The target is a bacterial DUF1330 domain-containing protein.

Target sequence: MAAYCFFDVREVTDPVKLDQYKNGVLATVQQHGGRYLLLGGQCDRVEGTWQPVTPVLIQFPSLEQAYKWYNSEAYKPLKALRLAATSGDAVFMESVPSDFVRDG

Starting antibody Fv, numbered sequentially along each chain: VH: QVQLVQSGAEVKKPGASVKVSCKGSGYTSTNSYVHWVRQAPGQRLEWIGEINFEDGVTYYNQKFKGRVTLTVDISASTAYMELSSLRSEDTAVYYCARQSFDEEELEFSVVWGQGTLVTVSS VL: DVVMTQSPLSLPVTPGEPASISCRSSQSSSSPLPITQDNWYLQKPGQSPQLLIYGLSYRYSGVPDRFSGSGSGTDFTLKISRVEAEDVGVYYCMQKTVISATFGQGTKVEIK

Folding the sequences together gives this model.
């Protein structure tokens, strides 16, 4: 099962630290087999009251691999930069089983 | 030990199309991207685009404005680049490069093909 | 459109000496994807390019530790602490985003 790491960046409080984060994060995602699917794209609220501000979605091969990335020595200083530079939320979610659609 | 082998050299006339193949061997995972890069004689490397091997999602260098099409054949472990409406300035060596993540070894790798010379002559 | 500028464009060296190559990115404010990865490649004579450094400072597997990278997303540097004869070729910087990549002009390193 793939994992989906959703981040909603609601406010940027330190743009310099966020730029430092942006310059380093992609390499760490690639080191762990991840792929960006959303990077602050248009968000249309169709119903309800939740309105993401700056949605980011990263896919990893598994939830285990997503946590290996999130807790890695490579990501640790970048995580500190992001947390110091922004406010927001993060949620890790799993896909359906990899054979869900392909079992005949 | 993984390898990428590209199709052979091509000679084309202006206005024609060319399709270059990039066949992988030894790959056990489809968690990979194939990048295409060209190099005209005496010039710098130039990025053409990339394609995700799992789902076929593509990104293209805007310079090529719909003249390039990237595709993959998962079962054959092969990526393709088709460039249409060829001009003399498209004469170059075309490289593929496959960046893969091995889910068993938990490592990423980058392998380049040997290059394919495409000559466009009037 | 991102423009990558390398300096110097030609670098004659004596084996055993250090070498340094710099790269500057013009990174466009109109880019929707400011997340970047800054890489260095070597193309040896008659060969395909090979990855040396990715993400400013990570050495790719099998690359000798005499190669090191540093800098920021707009100004970054490759250093070779002691140049060896096998290090000759053209070095390219490259800045990648999620949707694009741009190479520098190349720096030709050769034995003088």
């Amino acid at each position: 099962m793939a994992a989906y790491c959703f981040f909603d960046v609601r406010e940027v409080t330190d743009p310099v630290k966020l730029d430092q984060y942006k310059n380093g994060v992609l390499a760490t995602v690639q080191q762990h087999g991840g792929r960006y699917l959303l990077l602050g794209g248009q968000c249309d609220r169709v119903e309800g009251t939740w309105q993401p501000v700056t949605p980011v979605l990263i896919q990893f091969p598994s939830l285990e691999q997503a946590y290996k990335w999130y807790n890695s020595e490579a990501y640790k200083p970048l995580k500190a930069l992001r947390l110091a530079a922004t406010s927001g939320d993060a949620v890790f979610m799993e896909s359906v089983p990899s054979d869900f659609v392909r079992d005949g | 030990q993984v390898q990428l082998v590209q199709s052979g050299a091509e000679v084309k006339k202006p206005g024609a199309s060319v399709k270059v193949s990039c066949k992988g061997s030894g790959y056990t995972s489809t968690n990979s991207y194939v990048h295409w890069v060209r190099q005209a004689p005496g010039q710098r490397l130039e990025w053409i685009g990339e394609i995700n091997f799992e789902d076929g999602v593509t990104y293209y260098n805007q310079k090529f404005k719909g003249r390039v099409t990237l595709t993959v054949d998962i079962s054959a472990s092969t990526a393709y680049m088709e460039l249409s409406s060829l001009r003399s300035e498209d004469t170059a060596v075309y490289y593929c490069a496959r960046q893969s993540f091995d889910e068993e070894e938990l490592e990423f790798s980058v392998v380049w093909g040997q290059g394919t010379l495409v000559t466009v002559s009037s | 459109d991102v423009v990558m500028t390398q300096s110097p464009l030609s670098l004659p060296v004596t084996p055993g000496e250090p070498a340094s190559i710099s790269c500057r990115s013009s990174q466009s404010s109109s880019s929707p994807l400011p997340i970047t990865q800054d890489n260095w490649y070597l193309q040896k004579p008659g060969q395909s390019p090979q990855l040396l450094i990715y993400g400013l400072s990570y050495r790719y597997s099998g690359v000798p530790d005499r190669f090191s990278g540093s800098g920021s997303g707009t100004d970054f540097t490759l250093k070779i602490s002691r140049v060896e004869a096998e290090d000759v070729g053209v070095y390219y910087c490259m800045q990648k985003t999620v949707i694009s990549a741009t190479f520098g002009q190349g720096t030709k390193v050769e034995i003088k």

Every structure and binding outcome described here comes from computational prediction, not measurement.

Problem: Does light-chain Tyr54Arg strengthen the antibody's hold on the target?

Solution: No, predicted binding gets much weaker. In the parent sequence, this framework tyrosine rests against the target's helical Ala27 and Gln31 and hydrogen-bonds to Gln31. With arginine, no reliable pose emerges, so its contacts are unknown. A flexible, charged side chain may be a poor substitute for the ring.

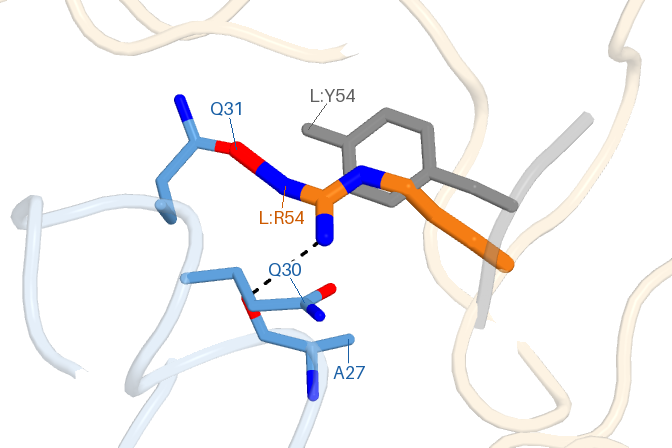
Light-chain Tyr54Arg, with the old side chain gray, the new one orange, and target Ala27, Gln30 and Gln31 blue. Dashes in these pictures mark polar contacts in a single prediction; a bond that most other predictions lack is treated as absent in the text.

Problem: Is light-chain Gln37His favourable or unfavourable for binding?

Solution: Unfavourable, the prediction says. This CDR-L1 glutamine lies against target Leu26 and Ala27 and hydrogen-bonds to Gln30. Histidine does the same, so the contacts don't explain the drop.

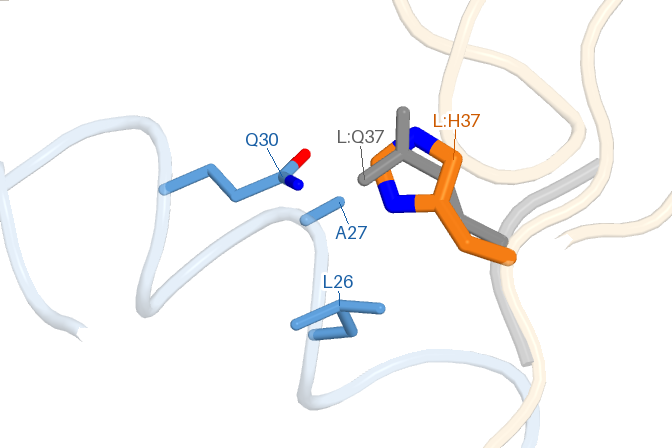
Light-chain Gln37His beside target Leu26, Ala27 and Gln30.

Problem: Is the effect of heavy-chain Asn31Val on affinity enhancing, neutral or detrimental?

Solution: Detrimental, as modelled. In CDR-H1, asparagine hydrogen-bonds to the backbone of target Gly33. Valine's side chain cannot make that bond, a likely reason for the decline, and only grazes target Gly33 and Pro61. Heavy-chain Asn52 also loses contact with target Arg35.

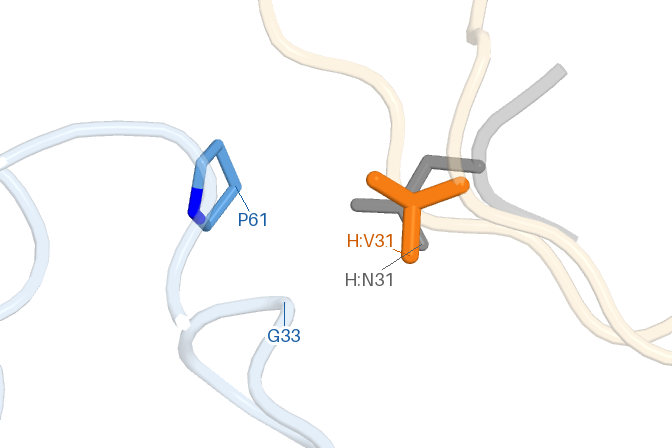
Heavy-chain Asn31Val beside target Gly33 and Pro61.

Problem: Does the heavy-chain Asp55Glu variant bind more tightly than the parent sequence?

Solution: No, computed binding is weaker. Both acids form a salt bridge from CDR-H2 to target Arg35, and glutamate adds some packing against it. The contacts offer no clear cause, though the longer side chain may cost more to hold in place.

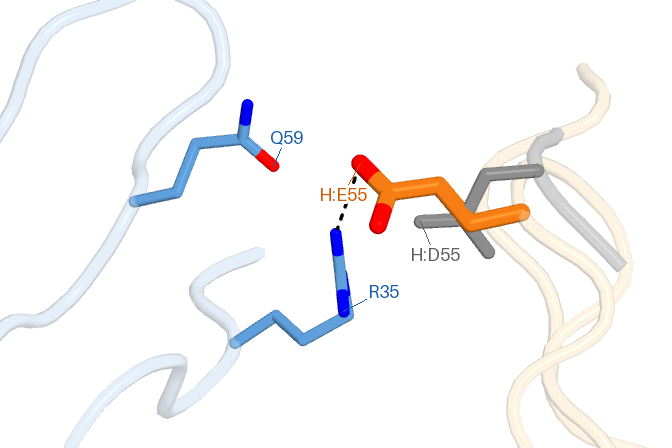
Heavy-chain Asp55Glu with target Arg35 and Gln59.

Problem: Does light-chain Tyr54Thr strengthen the grip on the target?

Solution: No, predicted binding falls sharply. Threonine has a hydroxyl but seems too short to use it here, scarcely reaching target Ala27 and Gln31. Light-chain Leu56 gains contact with target Asn23, but heavy-chain Asn52 and light-chain Tyr58 and Val98 lose theirs with target Arg35, Ala27 and Tyr36, respectively.

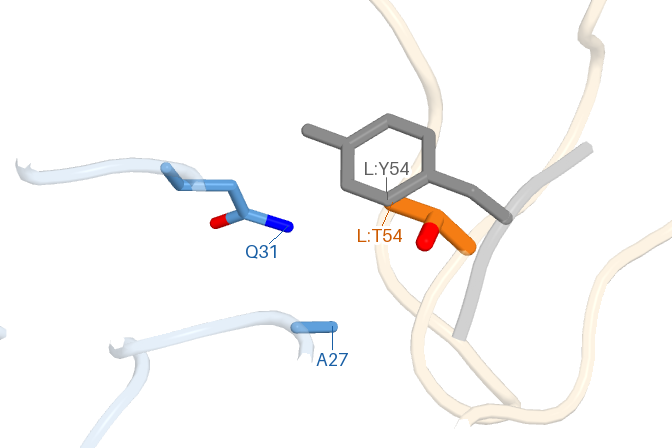
Light-chain Tyr54Thr with target Ala27 and Gln31.

Problem: Is light-chain Tyr54Phe a favourable or an unfavourable mutation?

Solution: Strongly unfavourable in the model. The ring still sits against target Ala27 and Gln31, but the hydrogen bond to Gln31 disappears with the hydroxyl. Light-chain Tyr58 also lets go of that glutamine, and heavy-chain Asn52 of target Arg35. Together with the threonine step, this suggests the site needs both a hydroxyl and a ring to position it.

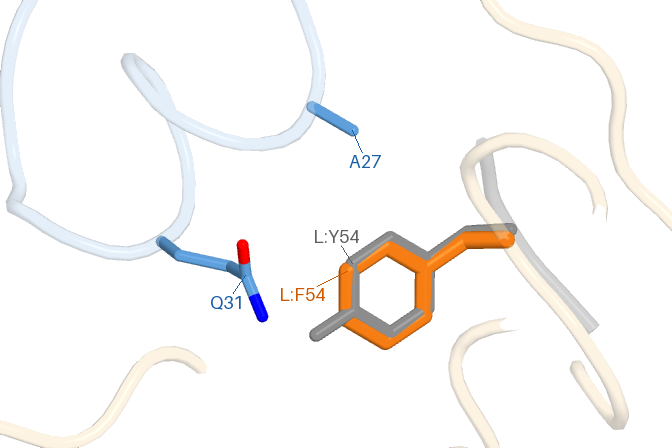
Light-chain Tyr54Phe with target Ala27 and Gln31.

Problem: Is light-chain Gln37Tyr enhancing, neutral or detrimental for affinity?

Solution: It is predicted to be highly detrimental. The variant cannot be placed on the target with confidence. As histidine also fares worse than glutamine, the space by target Leu26, Ala27 and Gln30 may suit a slender amide better than a ring.

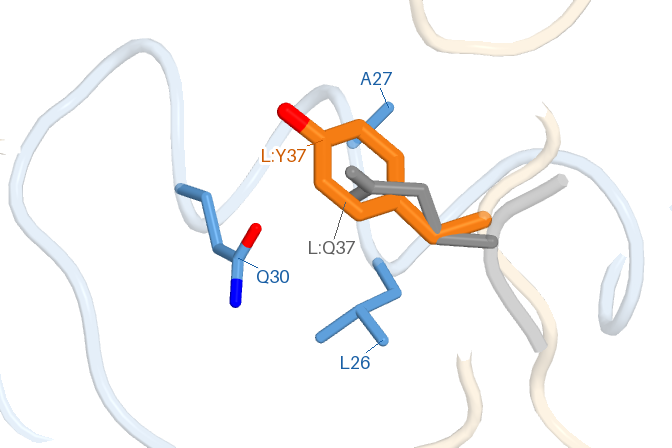
Light-chain Gln37Tyr near target Leu26, Ala27 and Gln30.

Problem: Does the light-chain Tyr54Ile/Leu56His variant bind more tightly than the parent sequence?

Solution: No, modelled binding is far weaker. Isoleucine keeps contact with target Ala27 but gives up Gln31. In CDR-L2, histidine merely brushes target Asn23, as leucine does. Heavy-chain Asn52 loses target Arg35, and light-chain Tyr58 loses target Ala27. Earlier steps make the missing tyrosine the likelier cause, but this pair cannot separate the two mutations.

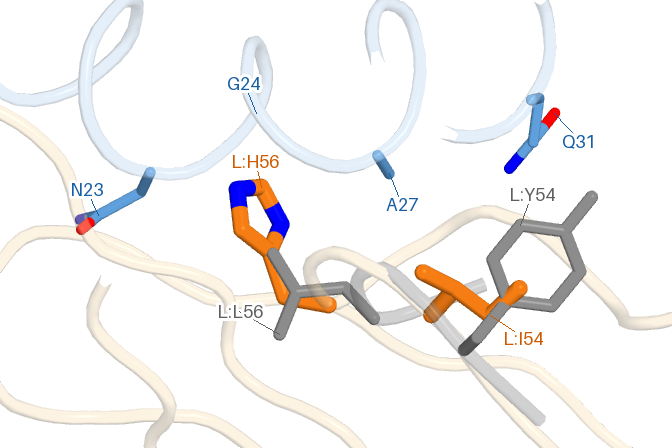
Light-chain Tyr54Ile/Leu56His with target Asn23, Gly24, Ala27 and Gln31.

Problem: Does light-chain Ile35Met/Gly55Ile strengthen the hold on the target?

Solution: No, expected binding is much weaker, with no dependable pose. In the parent sequence, Ile35 of CDR-L1 nestles among target Lys22, Val25, Leu26, Tyr36 and Leu39, while Gly55 of CDR-L2 hardly meets target Ala27. Methionine may fit that largely hydrophobic patch poorly, or added bulk at position 55 may crowd the loop.

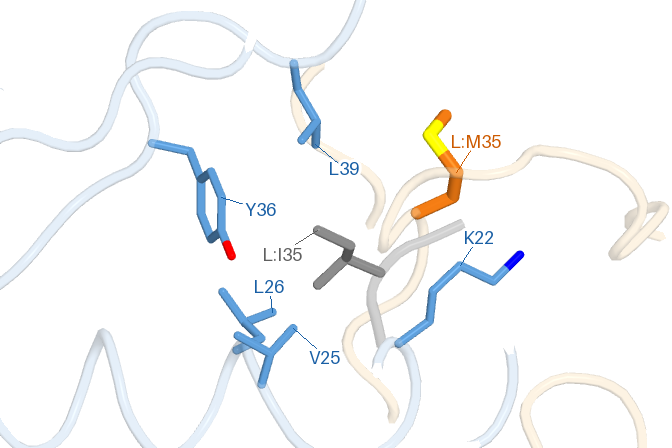
Light-chain Ile35Met among target Lys22, Val25, Leu26, Tyr36 and Leu39.

Problem: Is heavy-chain Phe101Met favourable or unfavourable for binding?

Solution: Very unfavourable, by prediction. This CDR-H3 phenylalanine presses against target His32, Gly33, Pro61 and Gln65. Methionine yields no trustworthy pose, suggesting that hydrophobicity alone cannot replace a broad, rigid ring.

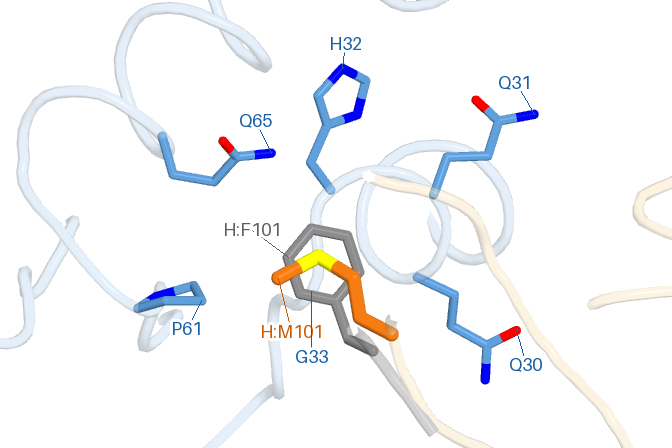
Heavy-chain Phe101Met laid onto the parent's pose, near target His32, Gly33, Pro61 and Gln65.

Problem: Is heavy-chain Asn52Asp/light-chain Tyr54Thr enhancing, neutral or detrimental?

Solution: Severely detrimental to computed affinity. In CDR-H2, aspartate turns simple contact with target Arg35 into a salt bridge, and heavy-chain Glu54 adds another, though heavy-chain Tyr33 loses that arginine. Threonine again falls short of target Ala27 and Gln31, and light-chain Tyr58 and Val98 lose target Ala27 and Tyr36. The new salt bridges apparently cannot offset losing light-chain Tyr54.

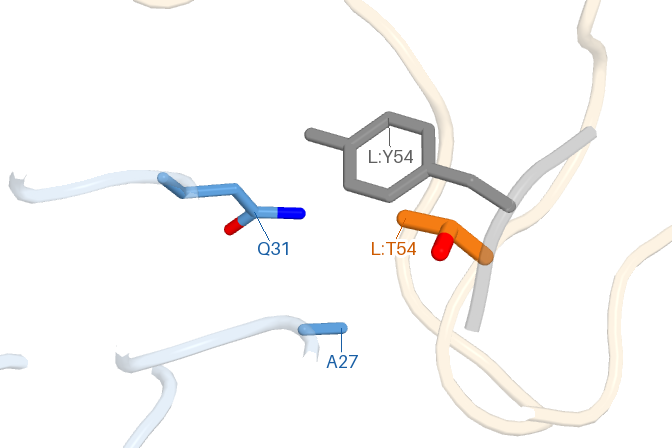
Light-chain Tyr54Thr beside target Ala27 and Gln31.

Problem: Does the heavy-chain Leu106Asp variant bind more tightly than the parent sequence?

Solution: Yes, it is predicted to bind more tightly. Leucine in CDR-H3 only skims the target's helical Gln65 and Lys68. Aspartate hydrogen-bonds to the first and forms a salt bridge with the second. This better polar match seems to outweigh a lost contact between light-chain Pro34 and target Lys22. The mutation joins the parent sequence, which no earlier step has changed.

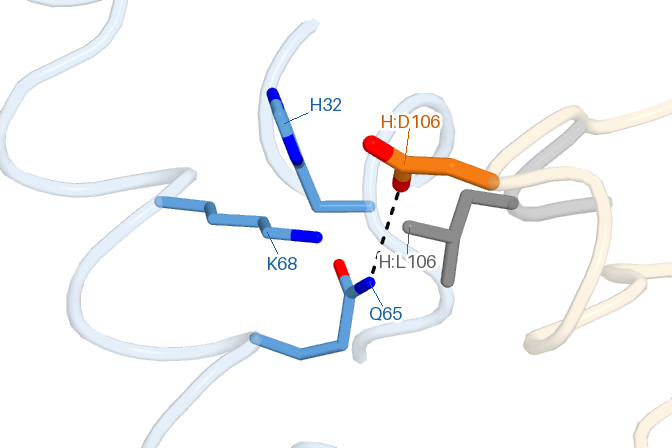
Heavy-chain Leu106Asp with target His32, Gln65 and Lys68.

Problem: Does heavy-chain Asn52Tyr strengthen the grip on the target?

Solution: Yes, it strengthens modelled binding. In the current parent sequence, asparagine makes only glancing contact with Arg35 on a target strand. Tyrosine settles against it, plausibly because a ring offers arginine a broader surface. This mutation is carried forward.

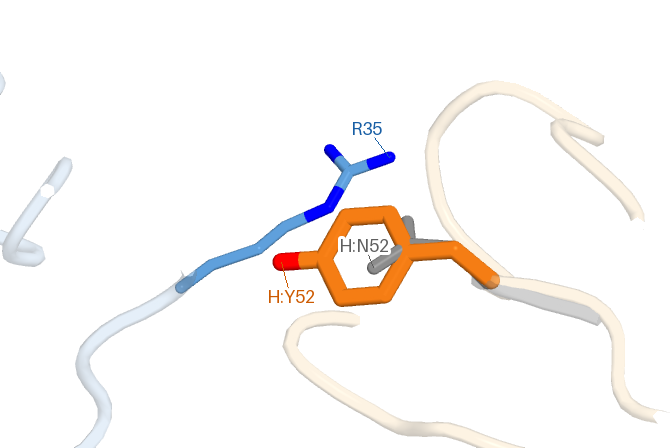
Heavy-chain Asn52Tyr beside target Arg35.

Problem: Is heavy-chain Glu107Asn/light-chain Leu33Arg favourable or unfavourable?

Solution: Favourable, as computed. In CDR-L1, leucine only grazes target Lys22. Arginine hydrogen-bonds to target Asn23 and the backbone of Asp19, and its own backbone bonds to Lys22, while light-chain Thr36 gives up its bond to target Asn23. Neither residue at position 107 of CDR-H3 touches the target consistently. The new bonds may explain the gain, but neither mutation is tested alone. Both enter the parent sequence.

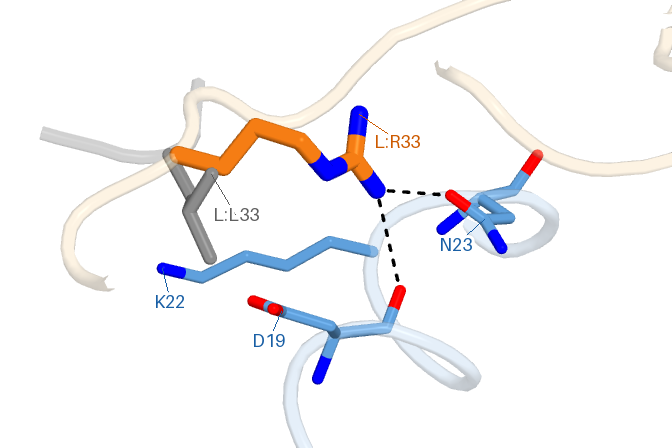
Light-chain Leu33Arg with target Asp19, Lys22 and Asn23.

Problem: Is the effect of heavy-chain Phe101Ile enhancing, neutral or detrimental?

Solution: Detrimental to predicted affinity. Phenylalanine now spans target Gln31, His32, Gly33, Pro61 and Gln65, whereas isoleucine reaches only His32 and Gly33. Heavy-chain Asn31 and Glu103 lose hydrogen bonds to target Gly33 and Ser62, and heavy-chain Gln99 loses packing against target Gln30. The ring may help seat its neighbours, and it stays.

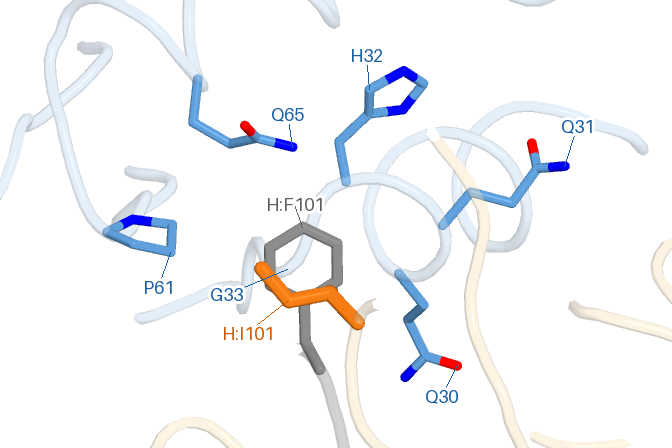
Heavy-chain Phe101Ile among target Gln30, Gln31, His32, Gly33, Pro61 and Gln65.

Problem: Does the light-chain Thr36Val variant bind more tightly than the parent sequence?

Solution: No, predicted binding is essentially unchanged. This CDR-L1 residue hydrogen-bonds to target Lys22 backbone to backbone, which probably explains why similarly shaped valine is tolerated. The backbone of light-chain Gly73 loses a bond to target Asn23 at no evident cost. Threonine is kept.

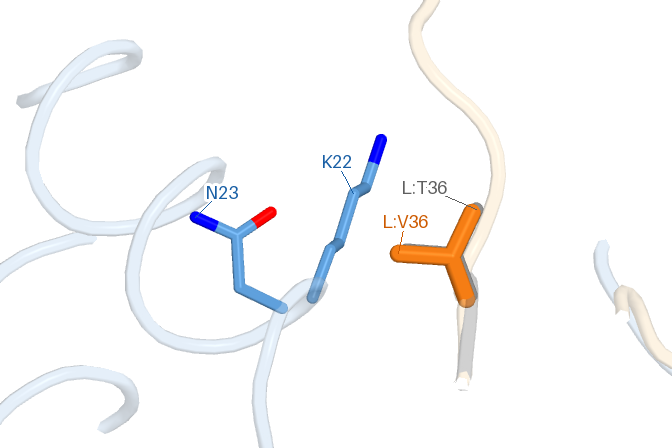
Light-chain Thr36Val beside target Lys22 and Asn23.

The best design combines heavy-chain Asn52Tyr/Leu106Asp/Glu107Asn with light-chain Leu33Arg. It ranks far above the start in predicted binding, and its interface is modelled with confidence.

Final sequence: VH: QVQLVQSGAEVKKPGASVKVSCKGSGYTSTNSYVHWVRQAPGQRLEWIGEIYFEDGVTYYNQKFKGRVTLTVDISASTAYMELSSLRSEDTAVYYCARQSFDEEEDNFSVVWGQGTLVTVSS VL: DVVMTQSPLSLPVTPGEPASISCRSSQSSSSPRPITQDNWYLQKPGQSPQLLIYGLSYRYSGVPDRFSGSGSGTDFTLKISRVEAEDVGVYYCMQKTVISATFGQGTKVEIK

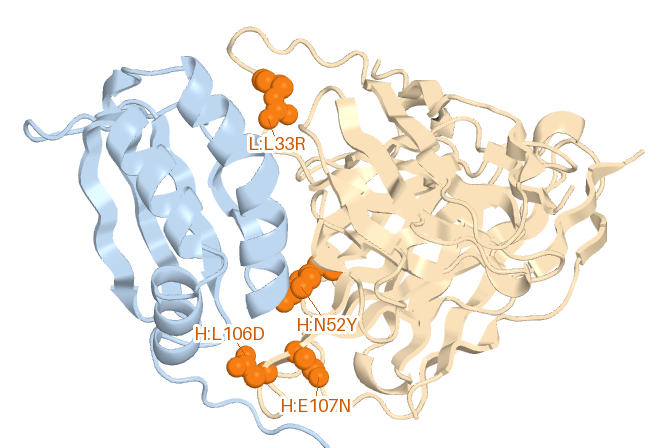
The final complex, with the target pale blue, the antibody pale orange and side chains that differ from the start as orange spheres.

So what does this target want? On the light chain, the predictions favor Tyr54, with both ring and hydroxyl, against target Ala27 and Gln31, and the amide of Gln37 beside target Gln30. Light-chain Ile35 on the hydrophobic patch and Arg33 bonding along the target's helix also look useful, though both are tested only in paired mutations.

On the heavy chain, they favor aromatic Phe101 across target His32, Gly33 and Pro61, polar Asn31 at the backbone of target Gly33, and acidic Asp106 facing target Gln65 and Lys68. Target Arg35 is best met by the ring of heavy-chain Tyr52 and the short acid of Asp55.

The predictions argue against replacing light-chain Tyr54 or heavy-chain Phe101, putting a ring at light-chain position 37, or stripping the hydrogen bond from heavy-chain position 31. Even conservative swaps, such as tyrosine to phenylalanine or aspartate to glutamate, can weaken modelled binding here.